Designing a nanobody against alpha-N-arabinofuranosidase 2

The starting design is a nanobody that sits mainly against loops of its target, alpha-N-arabinofuranosidase 2 from Enterobacteriaceae. All structures and outcomes here come from computation, and none has been measured in an experiment.

Target: MQTWPNPFIEQRADPYILHHEGQYYFIASVPEYDRLEIRRADSLEGLRSADEVVVWRKPDTGPMSQLIWAPELHWIDGKWYIYFAATHTQALDKLGMFQHRMFALECSDSDPLTGTWVEKGQIQTRSIPLRWMRPPLFTRENAGICGRKKPRISPVTRTCTCAKWKTRGR

Starting design: EVQLVESGGGVVQPGGSLRLSCVASRITSTLGAVAWYRQTPGNQRDWLATILYLGSTSYADSVKGRFTVSRDNAKNTVYLQMNSLRPEDTALYYCRDLIRDYWGQGTLVTVSS

Predicted starting complex, target first:
């Protein structure tokens, strides 16, 4: 197993990596929680030095205006999707939890870094294919991924294993 | 997977202070938005304080003014400074990564005369 520096990419707490058609794509929350960025490289090592490309910025108000985090990048049926969590307020609920919901962006262009991303609105967890909820990460080279789903994306409680990364090597 | 590890718990007299620490155990993990909770036997975990990556904080009324959450991003560590401790602060204390919903195993704080 190859040892990685800690952190693999500075200031990125929730990395998501997609290997698609020979390219590695990286997305994660940014420290400001105000935008979505994508990196692309020919190798996992190349992601560390790849340029960040801003593909979407949060609006000032509304349901996607606060605390943008936990993004995932998917290629589904010929289009790109970013699923991410956002909330309309930083106020906590009665249980001390942020009020995040799950949202989607869609890009019909072939290149997600330069293409146009369109807001598709809020997603209900029950309508998301399970394959979108269990992406493997590179450090999971050593294990079946066993983790939790993203917190409180909607009122529906998630029980599916959600892994940003696992130590699976083989 | 990412695990969080709390430390700094122990036994202290009323009026005393403790500082808890929260670190990520995995080599590639960065702490994002982190919150502290506590739990007594038979009860739900109670939220205490939250700190965002760039330092913005919020507190439950029950601890405001006595507890301070802080972070040192260069050390990838979040702290809970607990002052003016009371017997009712006796609990198992947890940190939680709010982005990925990971918890630590907890560190015990006992406040007894």
């Amino acid at each position: 197993m190859q040892t990685w520096p800690n952190p693999f990419i500075e200031q990125r707490a929730d990395p998501y990596i997609l290997h698609h058609e020979g390219q590695y794509y990286f997305i994660a929350s940014v420290p400001e929680y105000d935008r979505l960025e994508i990196r692309r490289a020919d190798s996992l090592e190349g992601l560390r030095s790849a340029d960040e490309v801003v593909v979407w910025r949060k609006p000032d108000t509304g349901p996607m205006s606060q605390l943008i985090w936990a993004p995932e990048l998917h290629w589904i049926d010929g289009k790109w999707y970013i699923y991410f969590a956002a909330t309309h307020t930083q106020a906590l609920d009665k249980l001390g939890m942020f009020q995040h919901r799950m949202f989607a962006l869609e890009c019909s262009d072939s290149d997600p870094l330069t293409g146009t991303w369109v807001e598709k609105g809020q997603i209900q967890t029950r309508s998301i294919p399970l394959r979108w909820m269990r992406p493997p990460l590179f450090t999971r080279e050593n294990a079946g991924i066993c983790g939790r789903k993203k917190p409180r994306i909607s009122p529906v409680t998630r029980t599916c294993t959600c892994a940003k990364w696992k130590t699976r090597g083989r | 997977e990412v695990q969080l590890v709390e430390s700094g718990g122990g036994v202290v007299q009323p009026g005393g202070s403790l500082r808890l620490s929260c670190v990520a155990s995995r080599i590639t993990s960065t702490l994002g938005a982190v919150a502290w909770y506590r739990q007594t036997p038979g009860n739900q975990r109670d939220w205490l304080a939250t700190i965002l990556y760039l330092g913005s904080t919020s507190y439950a009324d029950s601890v405001k003014g006595r507890f301070t959450v802080s972070r040192d991003n260069a050390k990838n560590t979040v702290y809970l400074q607990m002052n003016s401790l009371r017997p009712e602060d006796t609990a198992l204390y947890y940190c939680r990564d709010l982005i990925r919903d990971y918890w630590g195993q907890g560190t015990l704080v006992t406040v007894s005369s």

Numbering runs sequentially along each chain and follows no antibody scheme. The binder's CDR1 loop lies on target Asn6, Phe8 and Ala13, and CDR2 covers target Pro31, Glu32, Tyr33 and Phe98. CDR3 reaches target Asp14, Trp69 and Met97, while framework Trp47 rests on target Leu92 and Gly96. Each round changes the parent sequence, meaning the best design so far, and is compared with it.

1. What does Thr28Ser/Leu54Arg do? The calculation strongly disfavors it. In the parent sequence, Thr28 of CDR1 rests on target Phe8, and Leu54 of CDR2 on target Pro31 and Glu32. Arginine might seem a natural partner for that glutamate, but the variant has no reliable placement. Both changes give up nonpolar character, and either could be responsible.

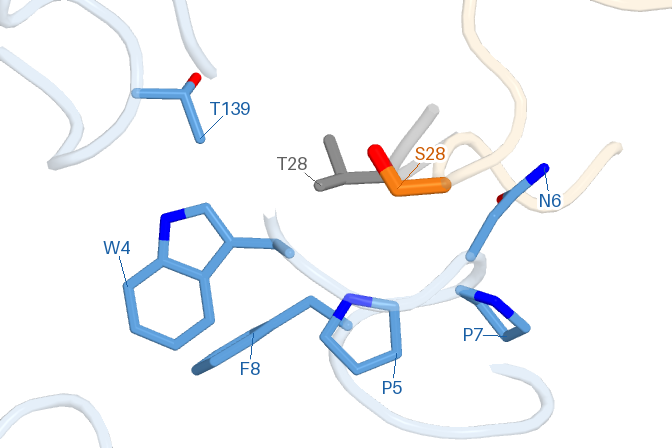
Thr28Ser is overlaid on the parent pose, with the old side chain gray, the new one orange, and target residues including Asn6, Pro7 and Phe8 blue. Only one of the repeated predictions is pictured each time, with dashes for its possible hydrogen bonds; only those that persist from model to model count as bonds in the text.

2. How does Leu31Gln/Leu52Ile fare? It is heavily disfavored. Leu31 in CDR1 only grazes target Ala13, whereas Leu52 in CDR2 lies against the rings of target Tyr33 and Phe98. Isoleucine branches closer to the backbone and may fit them less well, but no dependable pose emerges, and the glutamine could also be at fault.

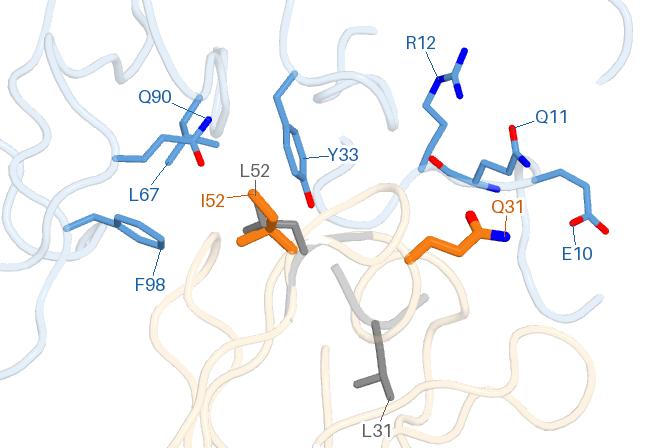
Leu31Gln/Leu52Ile is overlaid on the parent pose near target Gln11, Tyr33 and Phe98.

3. What about Leu52Ile/Arg96Val? The calculation disfavors this pair by a wide margin and cannot place it with confidence. Besides altering the contact with target Tyr33 and Phe98, it shortens the CDR3 side chain that reaches target Met97. Leu52Ile again has a partner, so its own effect is unclear.

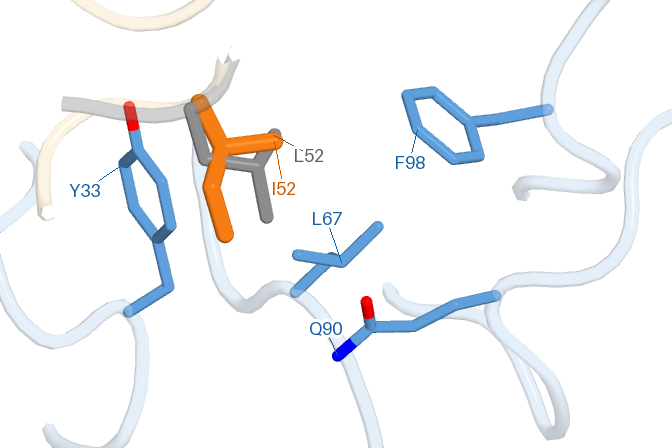
Leu52Ile is laid onto the parent pose beside target Tyr33, Leu67 and Phe98.

4. Does Asp101Asn make a difference? Yes, it is disfavored. This CDR3 change removes a negative charge while keeping nearly the same shape. The binder shifts, but neither side chain touches the target consistently, so the contacts do not explain the result.

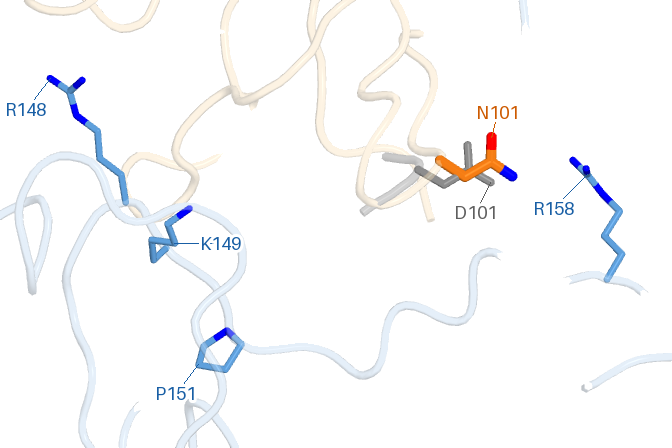
Asp101Asn is shown with target Arg148, Lys149 and Arg158.

5. What follows from Tyr102Phe? The variant is strongly disfavored. Tyr102 in CDR3 has no lasting target contact, yet removing its hydroxyl leaves the binder's position uncertain. A polar group may help the loop itself, though the contacts offer no explanation.

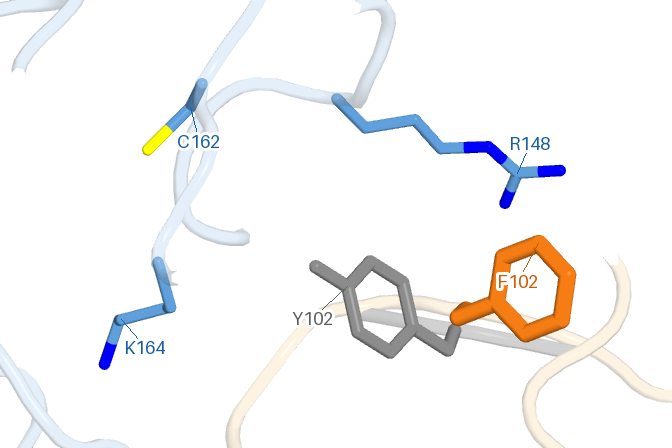
Tyr102Phe is overlaid on the parent pose with target Arg148, Cys162 and Lys164.

6. How does the interface respond to Ile99Leu? The calculation sharply disfavors it. Ile99 in CDR3 nestles among target Asp14, Tyr33, Trp69 and Ala70, and the leucine version finds no convincing pose. The two side chains match in size and are similarly hydrophobic, which suggests that the branching matters here.

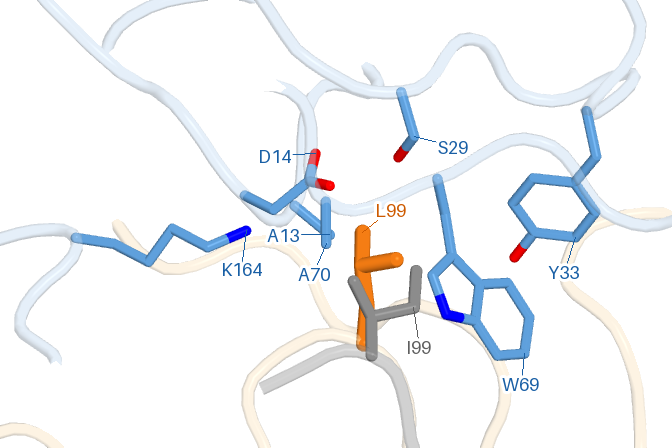
Ile99Leu is laid onto the parent pose among target Asp14, Tyr33, Trp69 and Ala70.

7. What comes of Thr30Ser/Tyr53Phe? It is heavily disfavored. Binder Thr30 touches target Ala13, and binder Tyr53 lies on target Gln11 and Pro31. Removing a methyl from one and a hydroxyl from the other leaves no trustworthy pose, and the two effects cannot be separated.

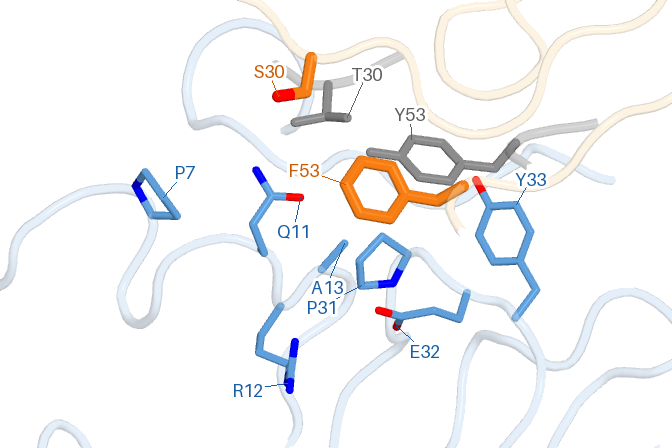
Thr30Ser/Tyr53Phe appears with target Gln11, Ala13 and Pro31.

8. Is Thr50Val/Leu52Glu an improvement? No, the calculation strongly disfavors it. Both original CDR2 residues lean on target Phe98, and Leu52 also meets target Tyr33. Burying a carboxylate against those rings would probably be costly, although the variant cannot be placed reliably and the valine may contribute.

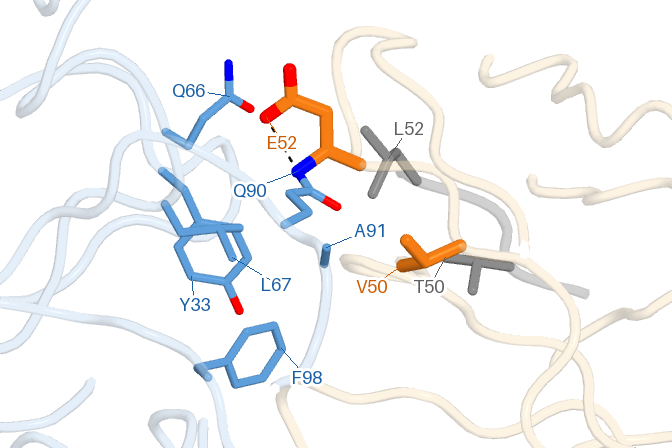
Thr50Val/Leu52Glu is shown with target Tyr33, Leu67 and Phe98.

9. Where does Gly32Asp/Tyr102Glu lead? The pair is favored by the calculation and becomes the parent sequence. Gly32 in CDR1 only brushes target Ala13 and Tyr33, whereas Asp32 packs against both and hydrogen-bonds to Tyr33. Binder position 102 still lacks a regular target contact. As the pose shifts, binder Ile27 loses its backbone hydrogen bond to target Asn6, Tyr53 leaves target Gln11, and Arg100 leaves target Asp14. The aspartate offers the visible explanation, but the gain belongs to the pair.

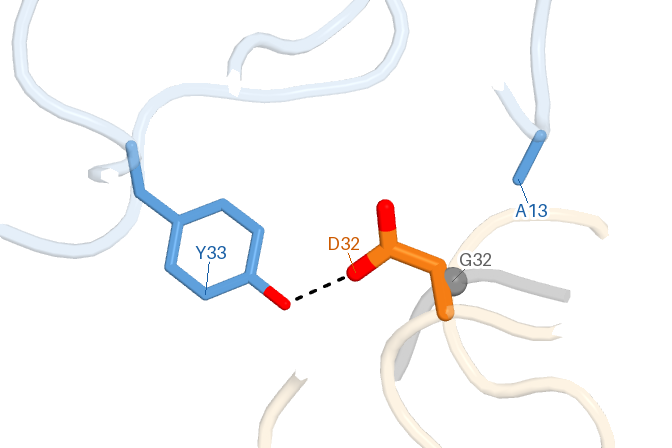
Gly32Asp is shown beside target Ala13 and Tyr33.

10. What does Arg96Val do alone? It is strongly disfavored. The binder's arginine lies against target Met97, while valine keeps no stable contact and the binder moves. This position seems to need length, positive charge or both, which may also account for round 3.

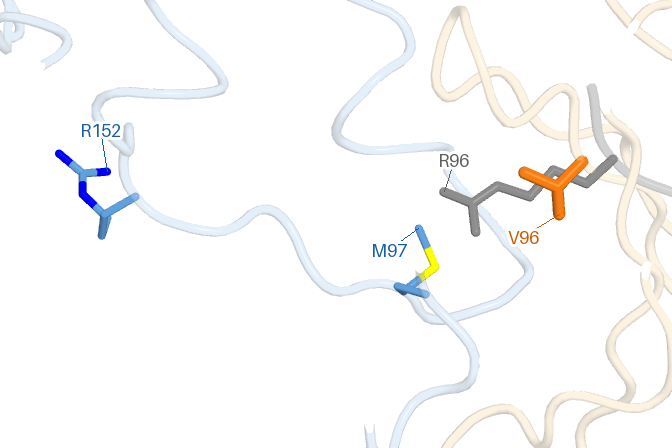
Arg96Val appears with target Met97 and Arg152.

11. How does Arg100Ser compare with the parent sequence? The calculation disfavors it by a large margin. Arg100 in CDR3 hydrogen-bonds to the backbone of target Ala13, and serine, probably too short, makes no consistent contact. In the shifted pose, binder Ile27 regains its bond to target Asn6, but binder Thr30 comes off target Gln11.

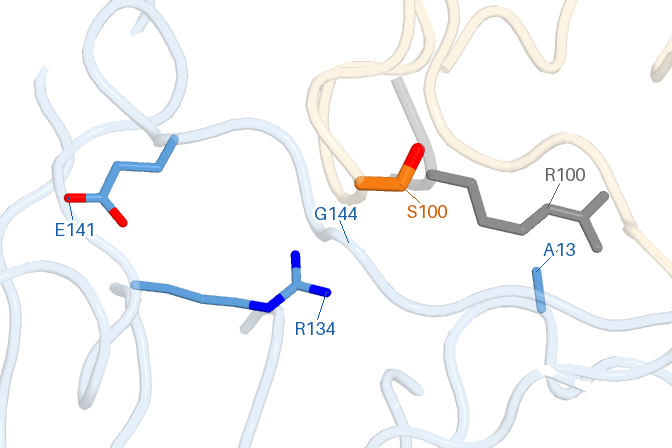
Arg100Ser is shown with target Ala13, Arg134 and Glu141.

12. What happens with Asp32Trp/Tyr53Val? This variant is heavily disfavored. The binder gives up the aspartate bonded to target Tyr33 and the ring covering target Pro31, and no credible pose remains. Tryptophan may be too bulky or valine too small, and the pair cannot tell us which.

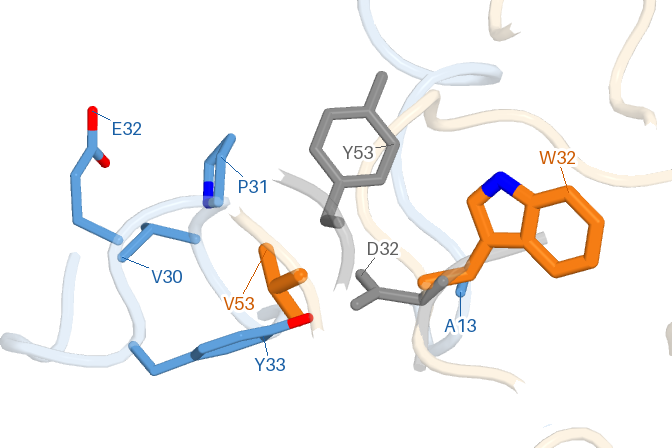
Asp32Trp/Tyr53Val is overlaid on the parent pose near target Ala13, Pro31 and Tyr33.

13. Does Arg26Gln matter? The calculation is essentially indifferent, and the parent sequence stays. Although the pose shifts, neither residue at this CDR1 position holds a target contact, which fits a minor role at the interface.

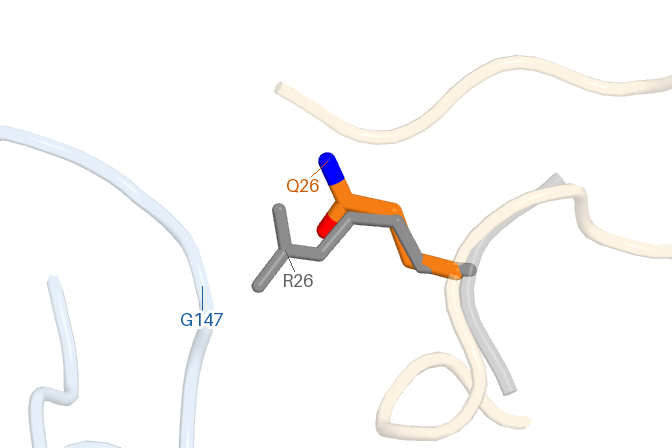
Arg26Gln is shown near target Gly147, with the old binder laid onto the new pose.

14. What is the effect of Arg96Lys? It is favored and carried forward. Lysine touches target Met97 more lightly than arginine does, but the binder resettles. Framework Tyr37 and Trp103 now meet Met97 and binder Leu98 gains contact with target Trp69, while binder Leu52 leaves target Phe98. Unlike valine, lysine stays long and positive, and its slimmer tip may let its neighbors approach.

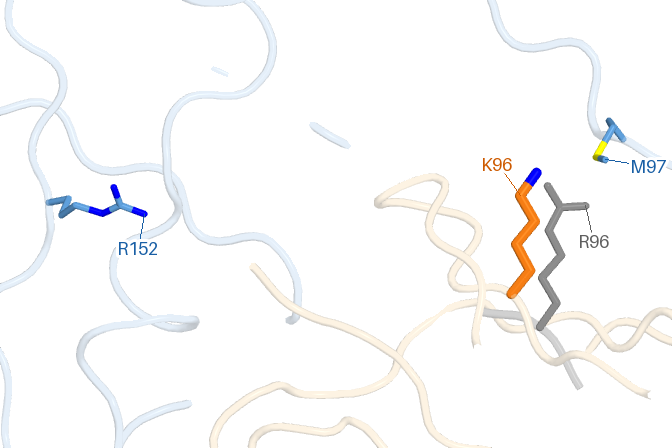
Arg96Lys appears with target Met97 and Arg152.

15. How does Leu98Tyr turn out? The calculation favors it, and it joins the parent sequence. This CDR3 tyrosine keeps leucine's contacts with target Trp69 and Phe98 and adds a hydrogen bond to the backbone of target Gly96. A ring with a polar tip seems well suited to aromatic neighbors beside an accessible loop backbone. With the accompanying shift, binder Tyr37 bonds to the backbone of target Leu95, binder Trp47 packs against that leucine, and Leu52 returns to target Phe98. In exchange, binder Tyr37 and Trp103 leave target Met97, and Ile99 leaves target Ala70.

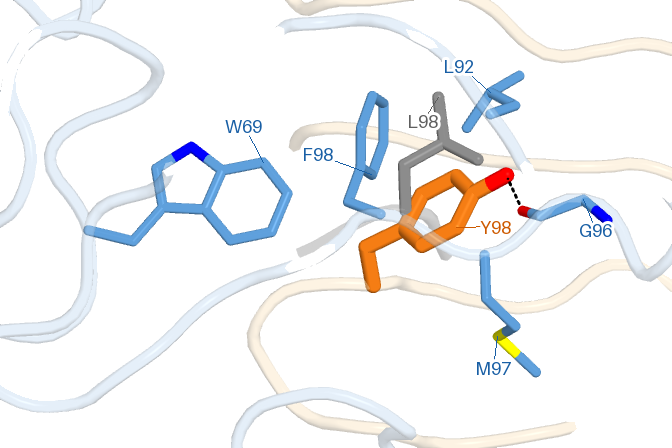
Leu98Tyr is shown among target Trp69, Gly96 and Phe98.

16. What does Asp32Val bring? It is strongly disfavored. The binder's aspartate fits against target Ala13 and hydrogen-bonds to target Tyr33, a bond that valine's side chain cannot make. Since glycine allows a defined pose and valine does not, branched nonpolar bulk is probably also a problem.

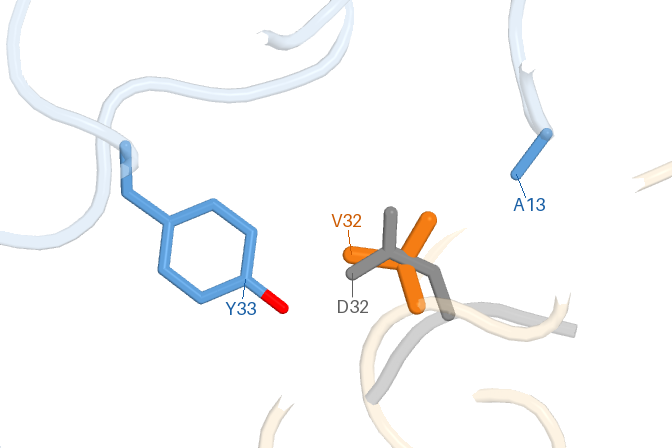
Asp32Val is laid onto the parent pose beside target Ala13 and Tyr33.

17. How does the calculation treat Tyr98Trp? It disfavors the change. Tryptophan still contacts target Trp69 and Phe98 and adds Met97, but the hydrogen bond to target Gly96 disappears. The binder shifts, pulling its Tyr37 and Trp47 off target Leu95 and its Leu52 off target Phe98. The larger ring apparently cannot make up for those losses.

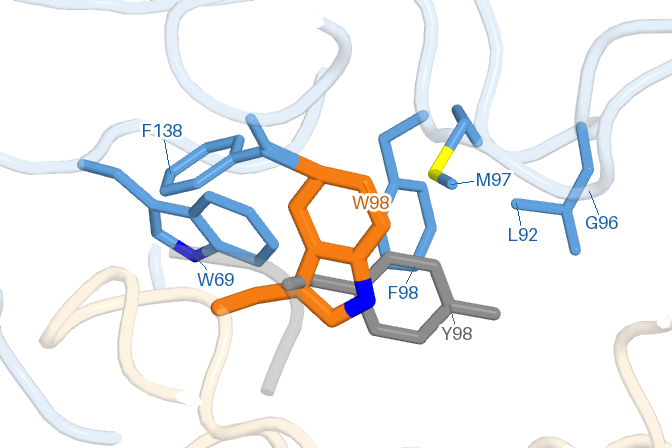
Tyr98Trp is shown among target Trp69, Gly96, Met97 and Phe98.

The best design overall comes from round 15 and carries Gly32Asp/Arg96Lys/Leu98Tyr/Tyr102Glu. The calculation strongly favors it over the starting design and predicts its interface with confidence.

Final design: EVQLVESGGGVVQPGGSLRLSCVASRITSTLDAVAWYRQTPGNQRDWLATILYLGSTSYADSVKGRFTVSRDNAKNTVYLQMNSLRPEDTALYYCKDYIRDEWGQGTLVTVSS

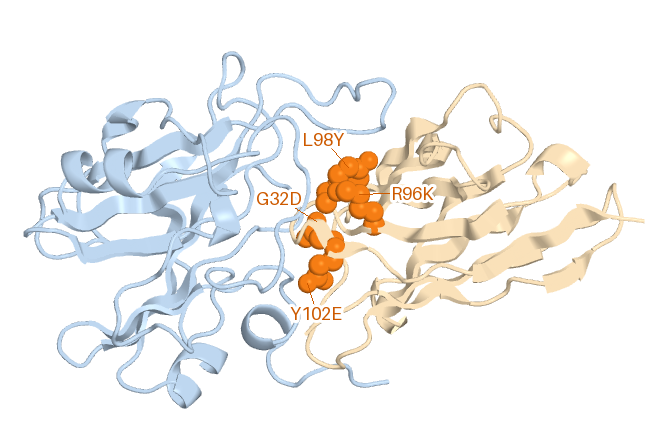
The final complex shows the target in pale blue and the binder in pale orange, with side chains that differ from the start as orange spheres.

Against this target, the predictions favor a binder that covers target Tyr33, Trp69 and Phe98 and places hydrogen bonds around those rings. In the binder's CDR3, that means a long, positive side chain at 96, preferably lysine, then tyrosine at 98 to reach the target backbone, isoleucine at 99 for its shape, and arginine at 100 to bond to target Ala13. In CDR1, they favor a small hydrogen-bonding aspartate at 32, whose gain is seen together with glutamate at 102.

Binder Thr30, Thr50, Leu52, Tyr53 and Leu54 supply further packing and are best kept, though the evidence comes only from paired changes. Framework Tyr37 and Trp47 hold the target loop around Leu95. The predictions argue against valine at binder position 32 or 96, tryptophan at 98 and serine at 100. They also advise caution with changes that look mild, such as Ile99Leu, Asp101Asn and Tyr102Phe, even where the residue has no consistent contact with the target.